Shaping a nanobody against a fucosidase C-terminal domain

An arginine stands on one strand of the site studied here, sharing the surface with tyrosines, small nonpolar residues and a few other charges. The target is an alpha-L-fucosidase C-terminal domain-containing protein from Pricia antarctica, and the binder is a nanobody. All structures and binding outcomes here are computed, not measured.

Target sequence: MKFHFKQGESVRYTKKKDSPSIYAVSLERPKGTMVLDHIQPTEDSQIFMLGYDQPLSYQFTEKKGLVIDITEEVLNTVGESYAYAFKIKGYERN

Starting nanobody: EVQLVESGGGLVQPGGSLRLSCAASGSIPSYGTYAWYRQAPGKGRELVAGILSGDNLYYADSVKGRFTISRDNAKNTLYLQMNSLRPEDTAVYYCAFFVVDVDRHKLIPYWGQGTLVTVSS

Numbering runs sequentially along each chain, without an antibody scheme. Every change is in the binder, and the residues it is said to touch belong to the target. Each mutant is built on and compared with the working design, the best so far, which at first is the starting nanobody.

Mutant 1 makes V100I and V102R in CDR3, where both valines rest on target Tyr23. Is it predicted to bind more tightly or more loosely than the working design?

Result: Neither; predicted binding is about the same, so the working design stays. Both new residues keep Tyr23, and Ile100 also reaches Leu50. Elsewhere, binder Thr33 gains Val25, while Gly32 and Leu52 lose their backbone hydrogen bonds to Arg12. Gains and losses may cancel.

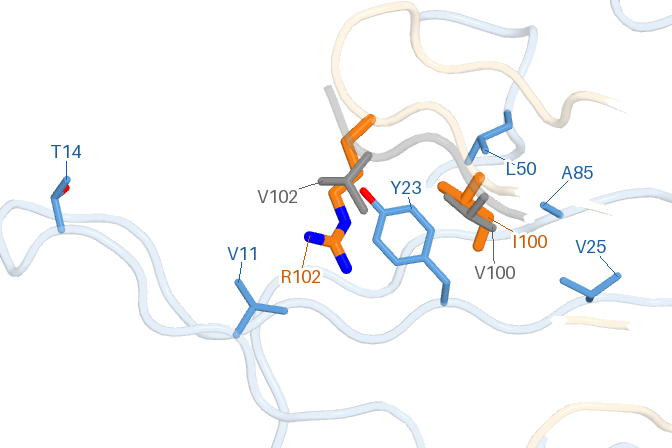
V100I and V102R near target Tyr23 and Leu50, with old side chains gray, new ones orange and target residues blue. Each close-up shows one of several predicted models, with close polar atoms joined by dashes; only those that persist from model to model count as bonds in the text.

Mutant 2 pairs Y31F in CDR1 with F98I in CDR3. Tyr31 makes a backbone hydrogen bond to target Arg12, and Phe98 lies against Leu27, Tyr82 and Ala83. Would the modelled grip loosen?

Result: Yes, it is predicted to loosen. Phe31 only grazes Arg12, and Ile98 keeps just Ala83. Isoleucine probably cannot span this nonpolar patch as a ring does, though neither change is tested alone.

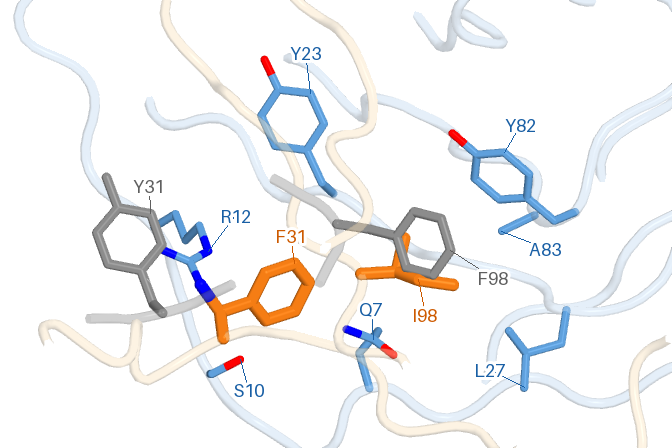
Y31F and F98I with target Arg12, Leu27, Tyr82 and Ala83.

Mutant 3 carries Y31W and G50A. Tyr31 has its backbone bond to target Arg12, and Gly50 in CDR2 skims Leu27. True or false: the pair strengthens predicted binding.

Result: False; it is essentially unchanged. Trp31 merely brushes Arg12, Ala50 still skims Leu27, and binder Tyr58 loses its hydrogen bond to Glu28. The added bulk seems to fit without finding useful contact.

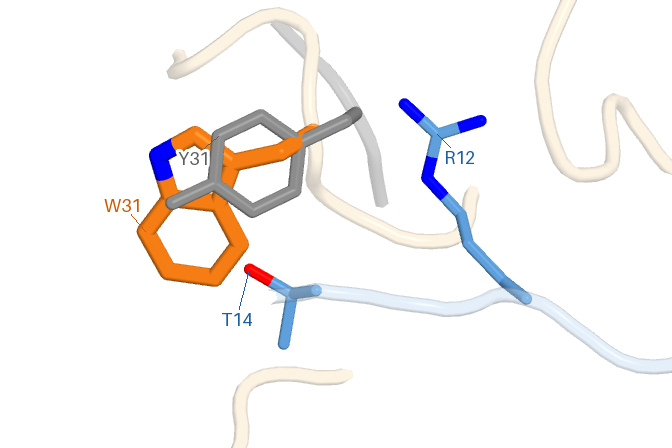
Y31W beside target Arg12 and Thr14.

Mutant 4 combines L52G and F98Y. Leu52 in CDR2 touches target Ser10 and bonds to Arg12 through the backbone, while Phe98 covers Leu27, Tyr82 and Ala83. Would this be expected to raise or lower binding?

Result: Neither; binding would likely stay level. Gly52 has only glancing contacts, and Tyr98 keeps Leu27 and Ala83 but not Tyr82. The contacts do not explain why these losses cost so little.

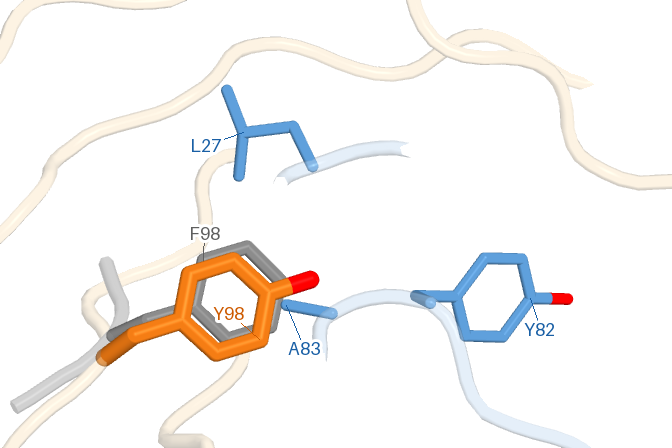
F98Y with target Leu27, Tyr82 and Ala83.

Mutant 5 is Y31E alone, putting an acid where tyrosine makes its backbone bond to target Arg12. Is predicted binding tighter or looser?

Result: Neither; it is predicted to bind about as well. Glu31 forms no salt bridge and hardly meets Arg12, while binder His105 slips off Leu50. Position 31 appears tolerant, and a nearby opposite charge does not guarantee a pairing.

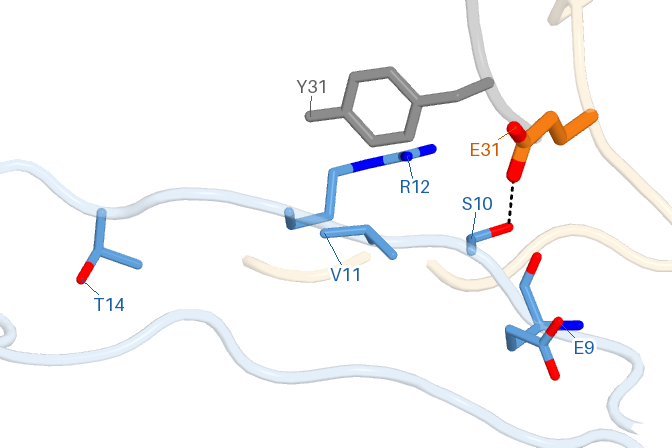
Y31E near target Arg12 and Thr14.

Mutant 6 is I51L, at a CDR2 residue with no steady contact with the target. Would the modelled grip loosen?

Result: No, it is predicted to tighten, and this becomes the working design. Leu51 only grazes Arg12, so direct contact does not explain the gain. The different branching may reseat the loops: binder Tyr31 now lies on Thr14 and Lys16, and Leu52 touches more of the target.

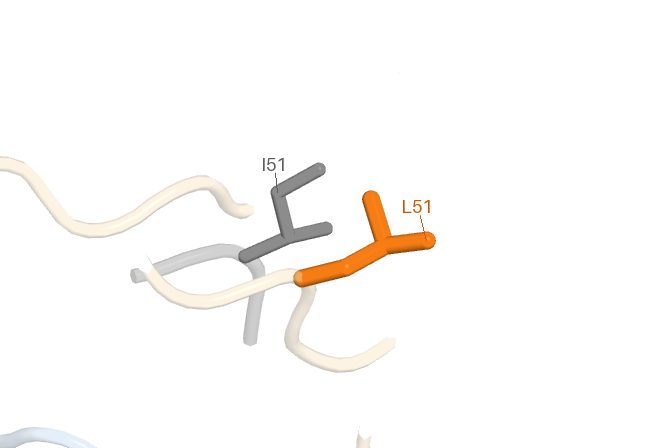
I51L, with no target residue close enough to be drawn.

Mutant 7 makes Y31H and Y58K. Tyr31 rests on target Thr14 and Lys16; Tyr58 in CDR2 touches Ser10 and Glu28 and hydrogen-bonds to the latter. True or false: predicted binding strengthens.

Result: True, and both changes are carried forward. His31 keeps Thr14, Lys58 lies along Glu28 and forms a salt bridge with it, and binder Thr33 leaves Leu27. The charge pair is a plausible cause, but this mutant cannot separate the two changes.

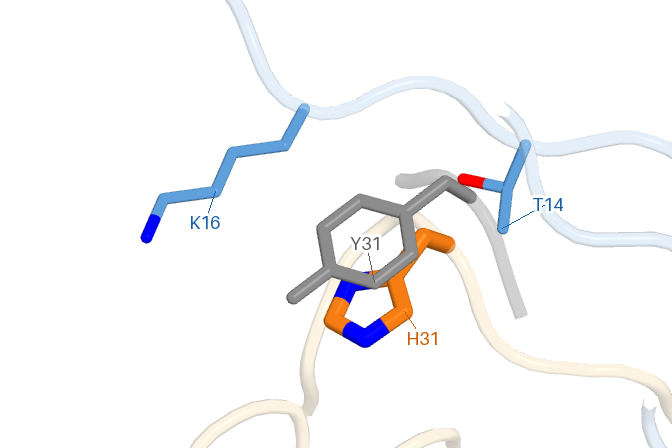
Y31H with target Thr14 and Lys16.

Mutant 8 is K58E, reversing the charge of the lysine paired with target Glu28. Would that be expected to raise or lower binding?

Result: Lower it, most likely. Glu58 sits close to Glu28, so repulsion presumably replaces attraction, and binder Thr33 regaining Leu27 does not compensate. As a lone change, this shows that the residue at 58 matters to the prediction.

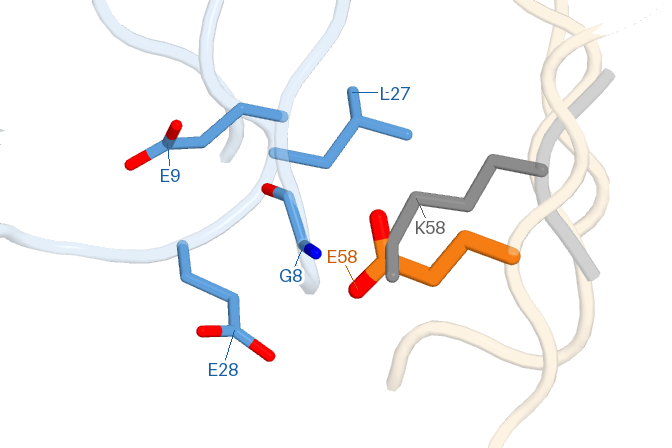
K58E near target Leu27 and Glu28.

Mutant 9 joins L52V and H105Y. Leu52 now contacts target Glu9, Ser10, Val11 and Leu27, with its backbone bond to Arg12; His105 in CDR3 touches Leu50. Is predicted binding tighter or looser?

Result: Looser, by prediction. Val52 keeps the stretch from Glu9 to Arg12, bond included, but falls short of Leu27, which binder Thr33 picks up. Tyr105 touches Leu50 and Lys87. The contacts give no clear cause, especially since an earlier mutant tolerated glycine at 52.

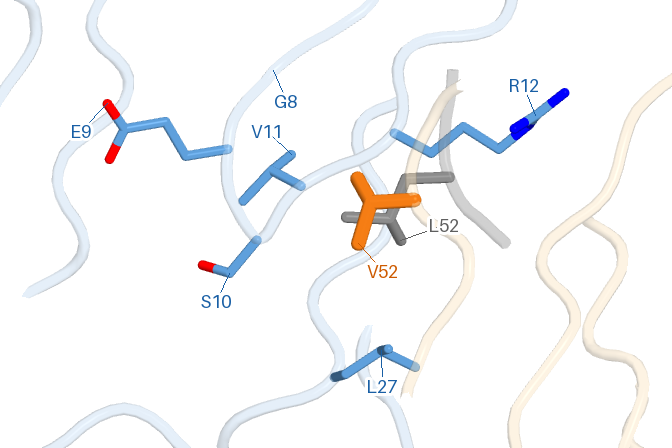
L52V with target Glu9 through Arg12 and Leu27.

Mutant 10 makes V100W and K106W in CDR3. Val100 sits on target Tyr23, and Lys106 just brushes Leu50. Would the modelled grip loosen?

Result: Yes, it is predicted to loosen greatly. The binder no longer settles into a reliable position, so no new contacts can be read. Tryptophan may overcrowd the space at 100 that accepted isoleucine, or the pair may distort the loop.

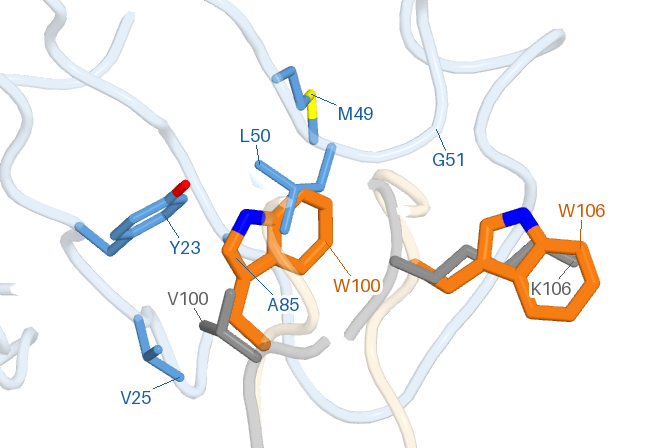
V100W and K106W laid onto the earlier design's pose, near target Tyr23, Val25 and Leu50.

Mutant 11 carries G50M and K58Y. Gly50 skims target Leu27, and Lys58 pairs with Glu28. True or false: these changes strengthen predicted binding.

Result: False; predicted binding is far weaker. Met50 presses on Ser10, Val11, Arg12 and Leu27, Tyr58 lies on Gly8 and Ser10 with no salt bridge, and binder His31 gains a backbone bond to Thr14. Since earlier designs accommodate Tyr58, methionine wedging into a tight space is a likely contributor. More contact need not mean a better fit.

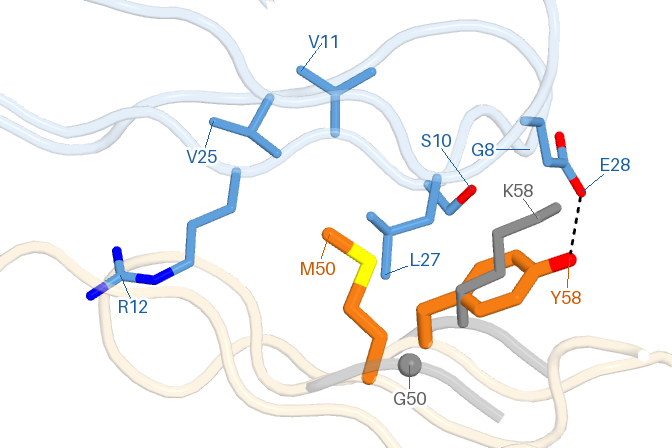
G50M and K58Y with target Gly8, Ser10, Arg12, Leu27 and Glu28.

Mutant 12 pairs N56H with F98Y. Asn56 in CDR2 lightly touches target Gly8 and Glu9, and Phe98 covers Leu27, Tyr82 and Ala83. Would this be expected to raise or lower binding?

Result: Lower it, most likely. His56 meets target His4, Tyr98 again loses Tyr82, and binder Thr33 regains Leu27. An earlier mutant with Tyr98 held level, so the cost may come from His56 or from the altered setting.

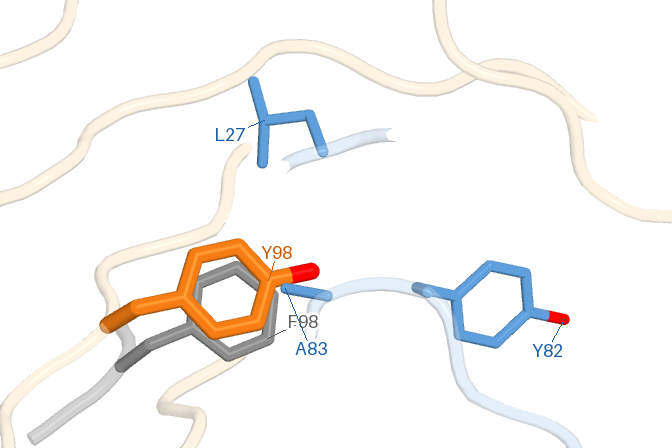
F98Y among target Leu27, Tyr82 and Ala83.

Mutant 13 is S53F, at a CDR2 serine that grazes target Val11, Arg12 and Tyr13. Is predicted binding tighter or looser?

Result: The prediction is looser. Phe53 only brushes Lys2, His4 and Tyr13, and binder Gly32 loses its backbone bond to Arg12. The ring seems to disturb the fit along this strand without finding a pocket.

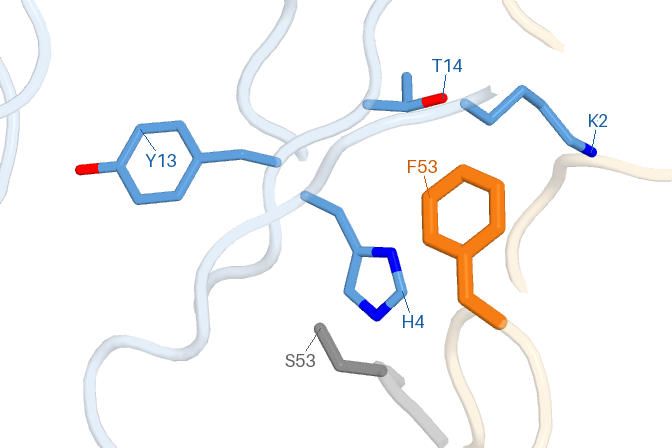
S53F near target Lys2, His4 and Tyr13, with the old binder laid onto the new pose.

Mutant 14 is G32Q, replacing the CDR1 glycine that makes a backbone hydrogen bond to target Arg12. Would the modelled grip loosen?

Result: Yes, it is expected to. Gln32 has no lasting contact, although binder Thr33 regains Leu27. Glycine permits close approaches and backbone angles that other residues resist, and the loop may rely on that.

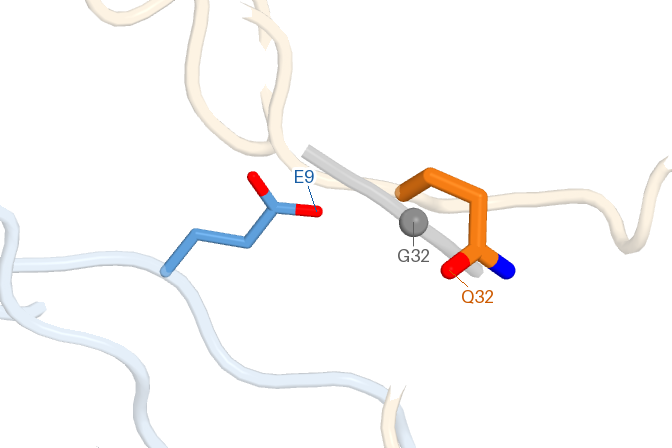
G32Q near target Glu9, with the old binder laid onto the new pose.

Mutant 15 is K58R, at the lysine that lies along target Glu28 and pairs with it. True or false: arginine strengthens predicted binding.

Result: False; it is essentially unchanged, and lysine stays. Arg58 keeps the salt bridge without the snug packing. Taken with K58E, this suggests that charge matters more here than shape.

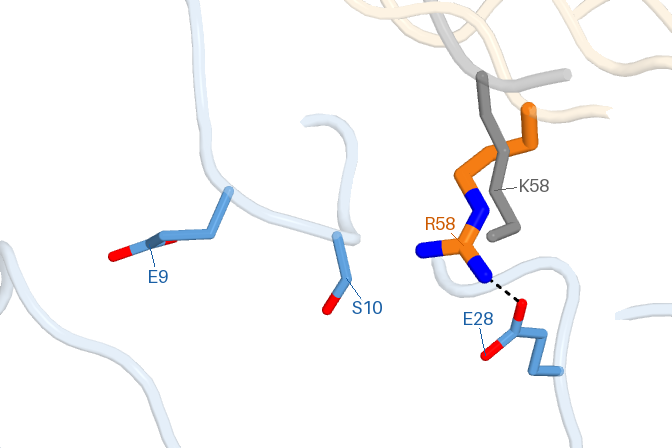
K58R with target Glu9, Ser10 and Glu28.

Mutant 16 makes T33I and H105D. Thr33 in CDR1 touches target Arg12 and Val25, and His105 touches Leu50. Would the pair be expected to raise or lower binding?

Result: Raise it, most likely, and both enter the working design. Ile33 adds Leu27 to its contacts. Asp105 lies against Tyr23 and Lys87, hydrogen-bonding to the first and forming a salt bridge with the second. Binder Asn56 gains a bond to the Val11 backbone, and Val102 gains Lys16 and a backbone bond to Tyr23. A nonpolar residue on a nonpolar patch and an acid beside a lysine are both plausible gains, and their shares are unknown.

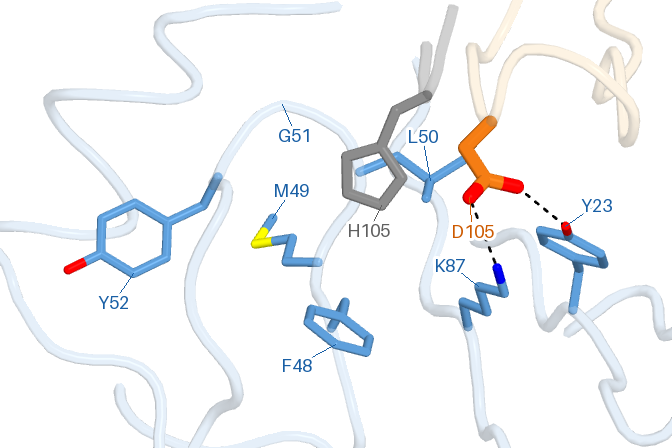
H105D with target Tyr23, Leu50 and Lys87.

Mutant 17 combines L52N and L107F. Leu52 contacts target Ser10, Val11, Arg12 and Leu27, with a backbone bond to Arg12; Leu107 in CDR3 nestles among Val25, Ala83, Tyr84 and Ala85. Is predicted binding tighter or looser?

Result: Looser, in the prediction. Asn52 keeps only packing on Arg12, and Phe107 trades Val25 and Tyr84 for Leu50. Despite some new contacts elsewhere, binder Phe98 loses Tyr82 and Asn56 its bond to Val11. A polar residue at 52 or a bulky ring at 107 could each unsettle the fit.

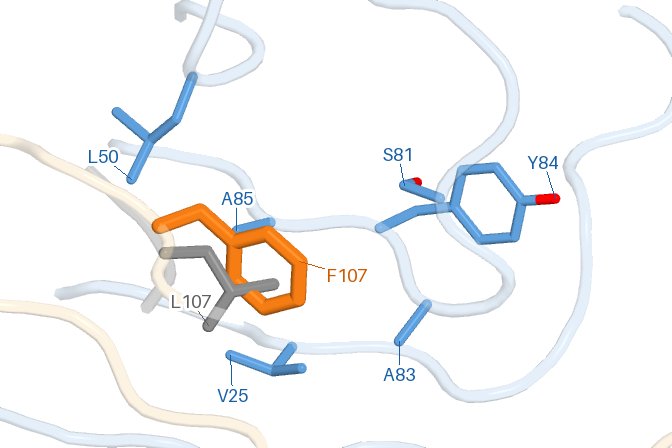
L107F with target Val25, Leu50, Ala83, Tyr84 and Ala85.

Mutant 18 is K106R, at a lysine that just brushes target Leu50. Would the modelled grip loosen?

Result: No, it is predicted to stay the same, and lysine is retained. Arg106 also only brushes Leu50, as might be expected of a conservative swap at the rim.

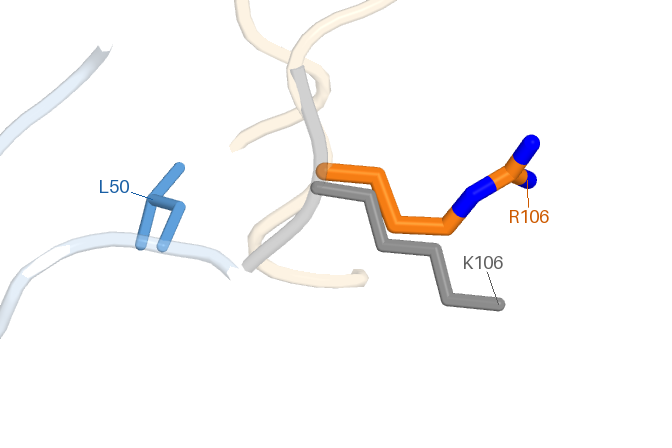
K106R beside target Leu50.

Mutant 19 makes D103S and L107V in CDR3. Asp103 has a salt bridge with target Lys16, and Leu107 contacts Val25, Ala83, Tyr84 and Ala85. True or false: predicted binding strengthens.

Result: False; it is essentially unchanged, and neither is kept. Ser103 has no steady contact, and Val107 only grazes Ala83 and Ala85. Binder Val102 loses its bond to Tyr23, while Asp105 gains Leu50. The contacts do not account for so small an effect.

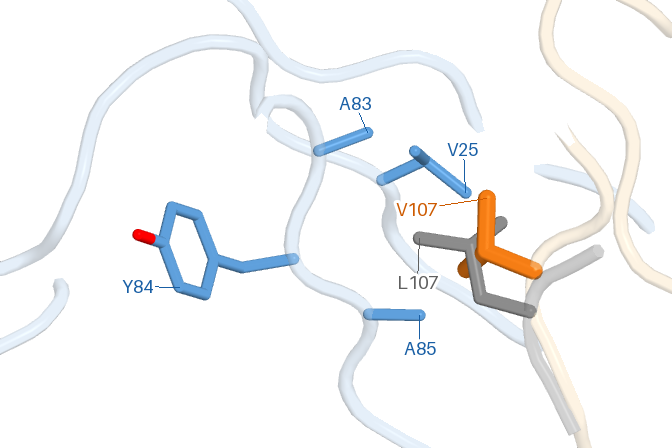
L107V with target Val25, Ala83, Tyr84 and Ala85.

The best design overall is mutant 16, which differs from the start by Y31H, T33I, I51L, Y58K and H105D. It is predicted to bind far better than the starting nanobody, with a confidently modelled interface.

Final nanobody: EVQLVESGGGLVQPGGSLRLSCAASGSIPSHGIYAWYRQAPGKGRELVAGLLSGDNLKYADSVKGRFTISRDNAKNTLYLQMNSLRPEDTAVYYCAFFVVDVDRDKLIPYWGQGTLVTVSS

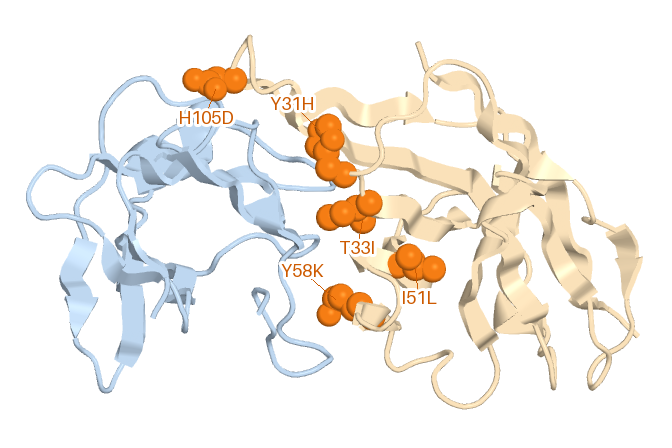
The final complex, with the target pale blue, the binder pale orange and side chains that differ from the start as orange spheres.

The predictions favor a binder that covers the target's Val25, Leu27 and Ala83 with well-fitted nonpolar side chains: Ile33, Phe98, Leu52 and Leu107, though smaller residues at the last two are sometimes tolerated. Binder Val100 and Val102 cover target Tyr23. Framework residues Tyr37, Arg45 and Trp111 meet target Tyr82 and Leu47 meets Leu27, but these are never varied. Binder residues 30, 32 and 52 make backbone hydrogen bonds to target Arg12, with glycine preferred at 32, and Leu51 appears to help indirectly.

Around this core, the predictions favor lysine or arginine at 58 facing target Glu28 and, from a paired change, aspartate at 105 facing Tyr23 and Lys87. The bridge from binder Asp103 to target Lys16 seems dispensable, and position 31 accepts varied side chains. They disfavor an acid at 58, glutamine at 32 and phenylalanine at 53. On the less certain evidence of paired changes, they also argue against losing the ring at 98, methionine at 50, and tryptophans at 100 and 106 together.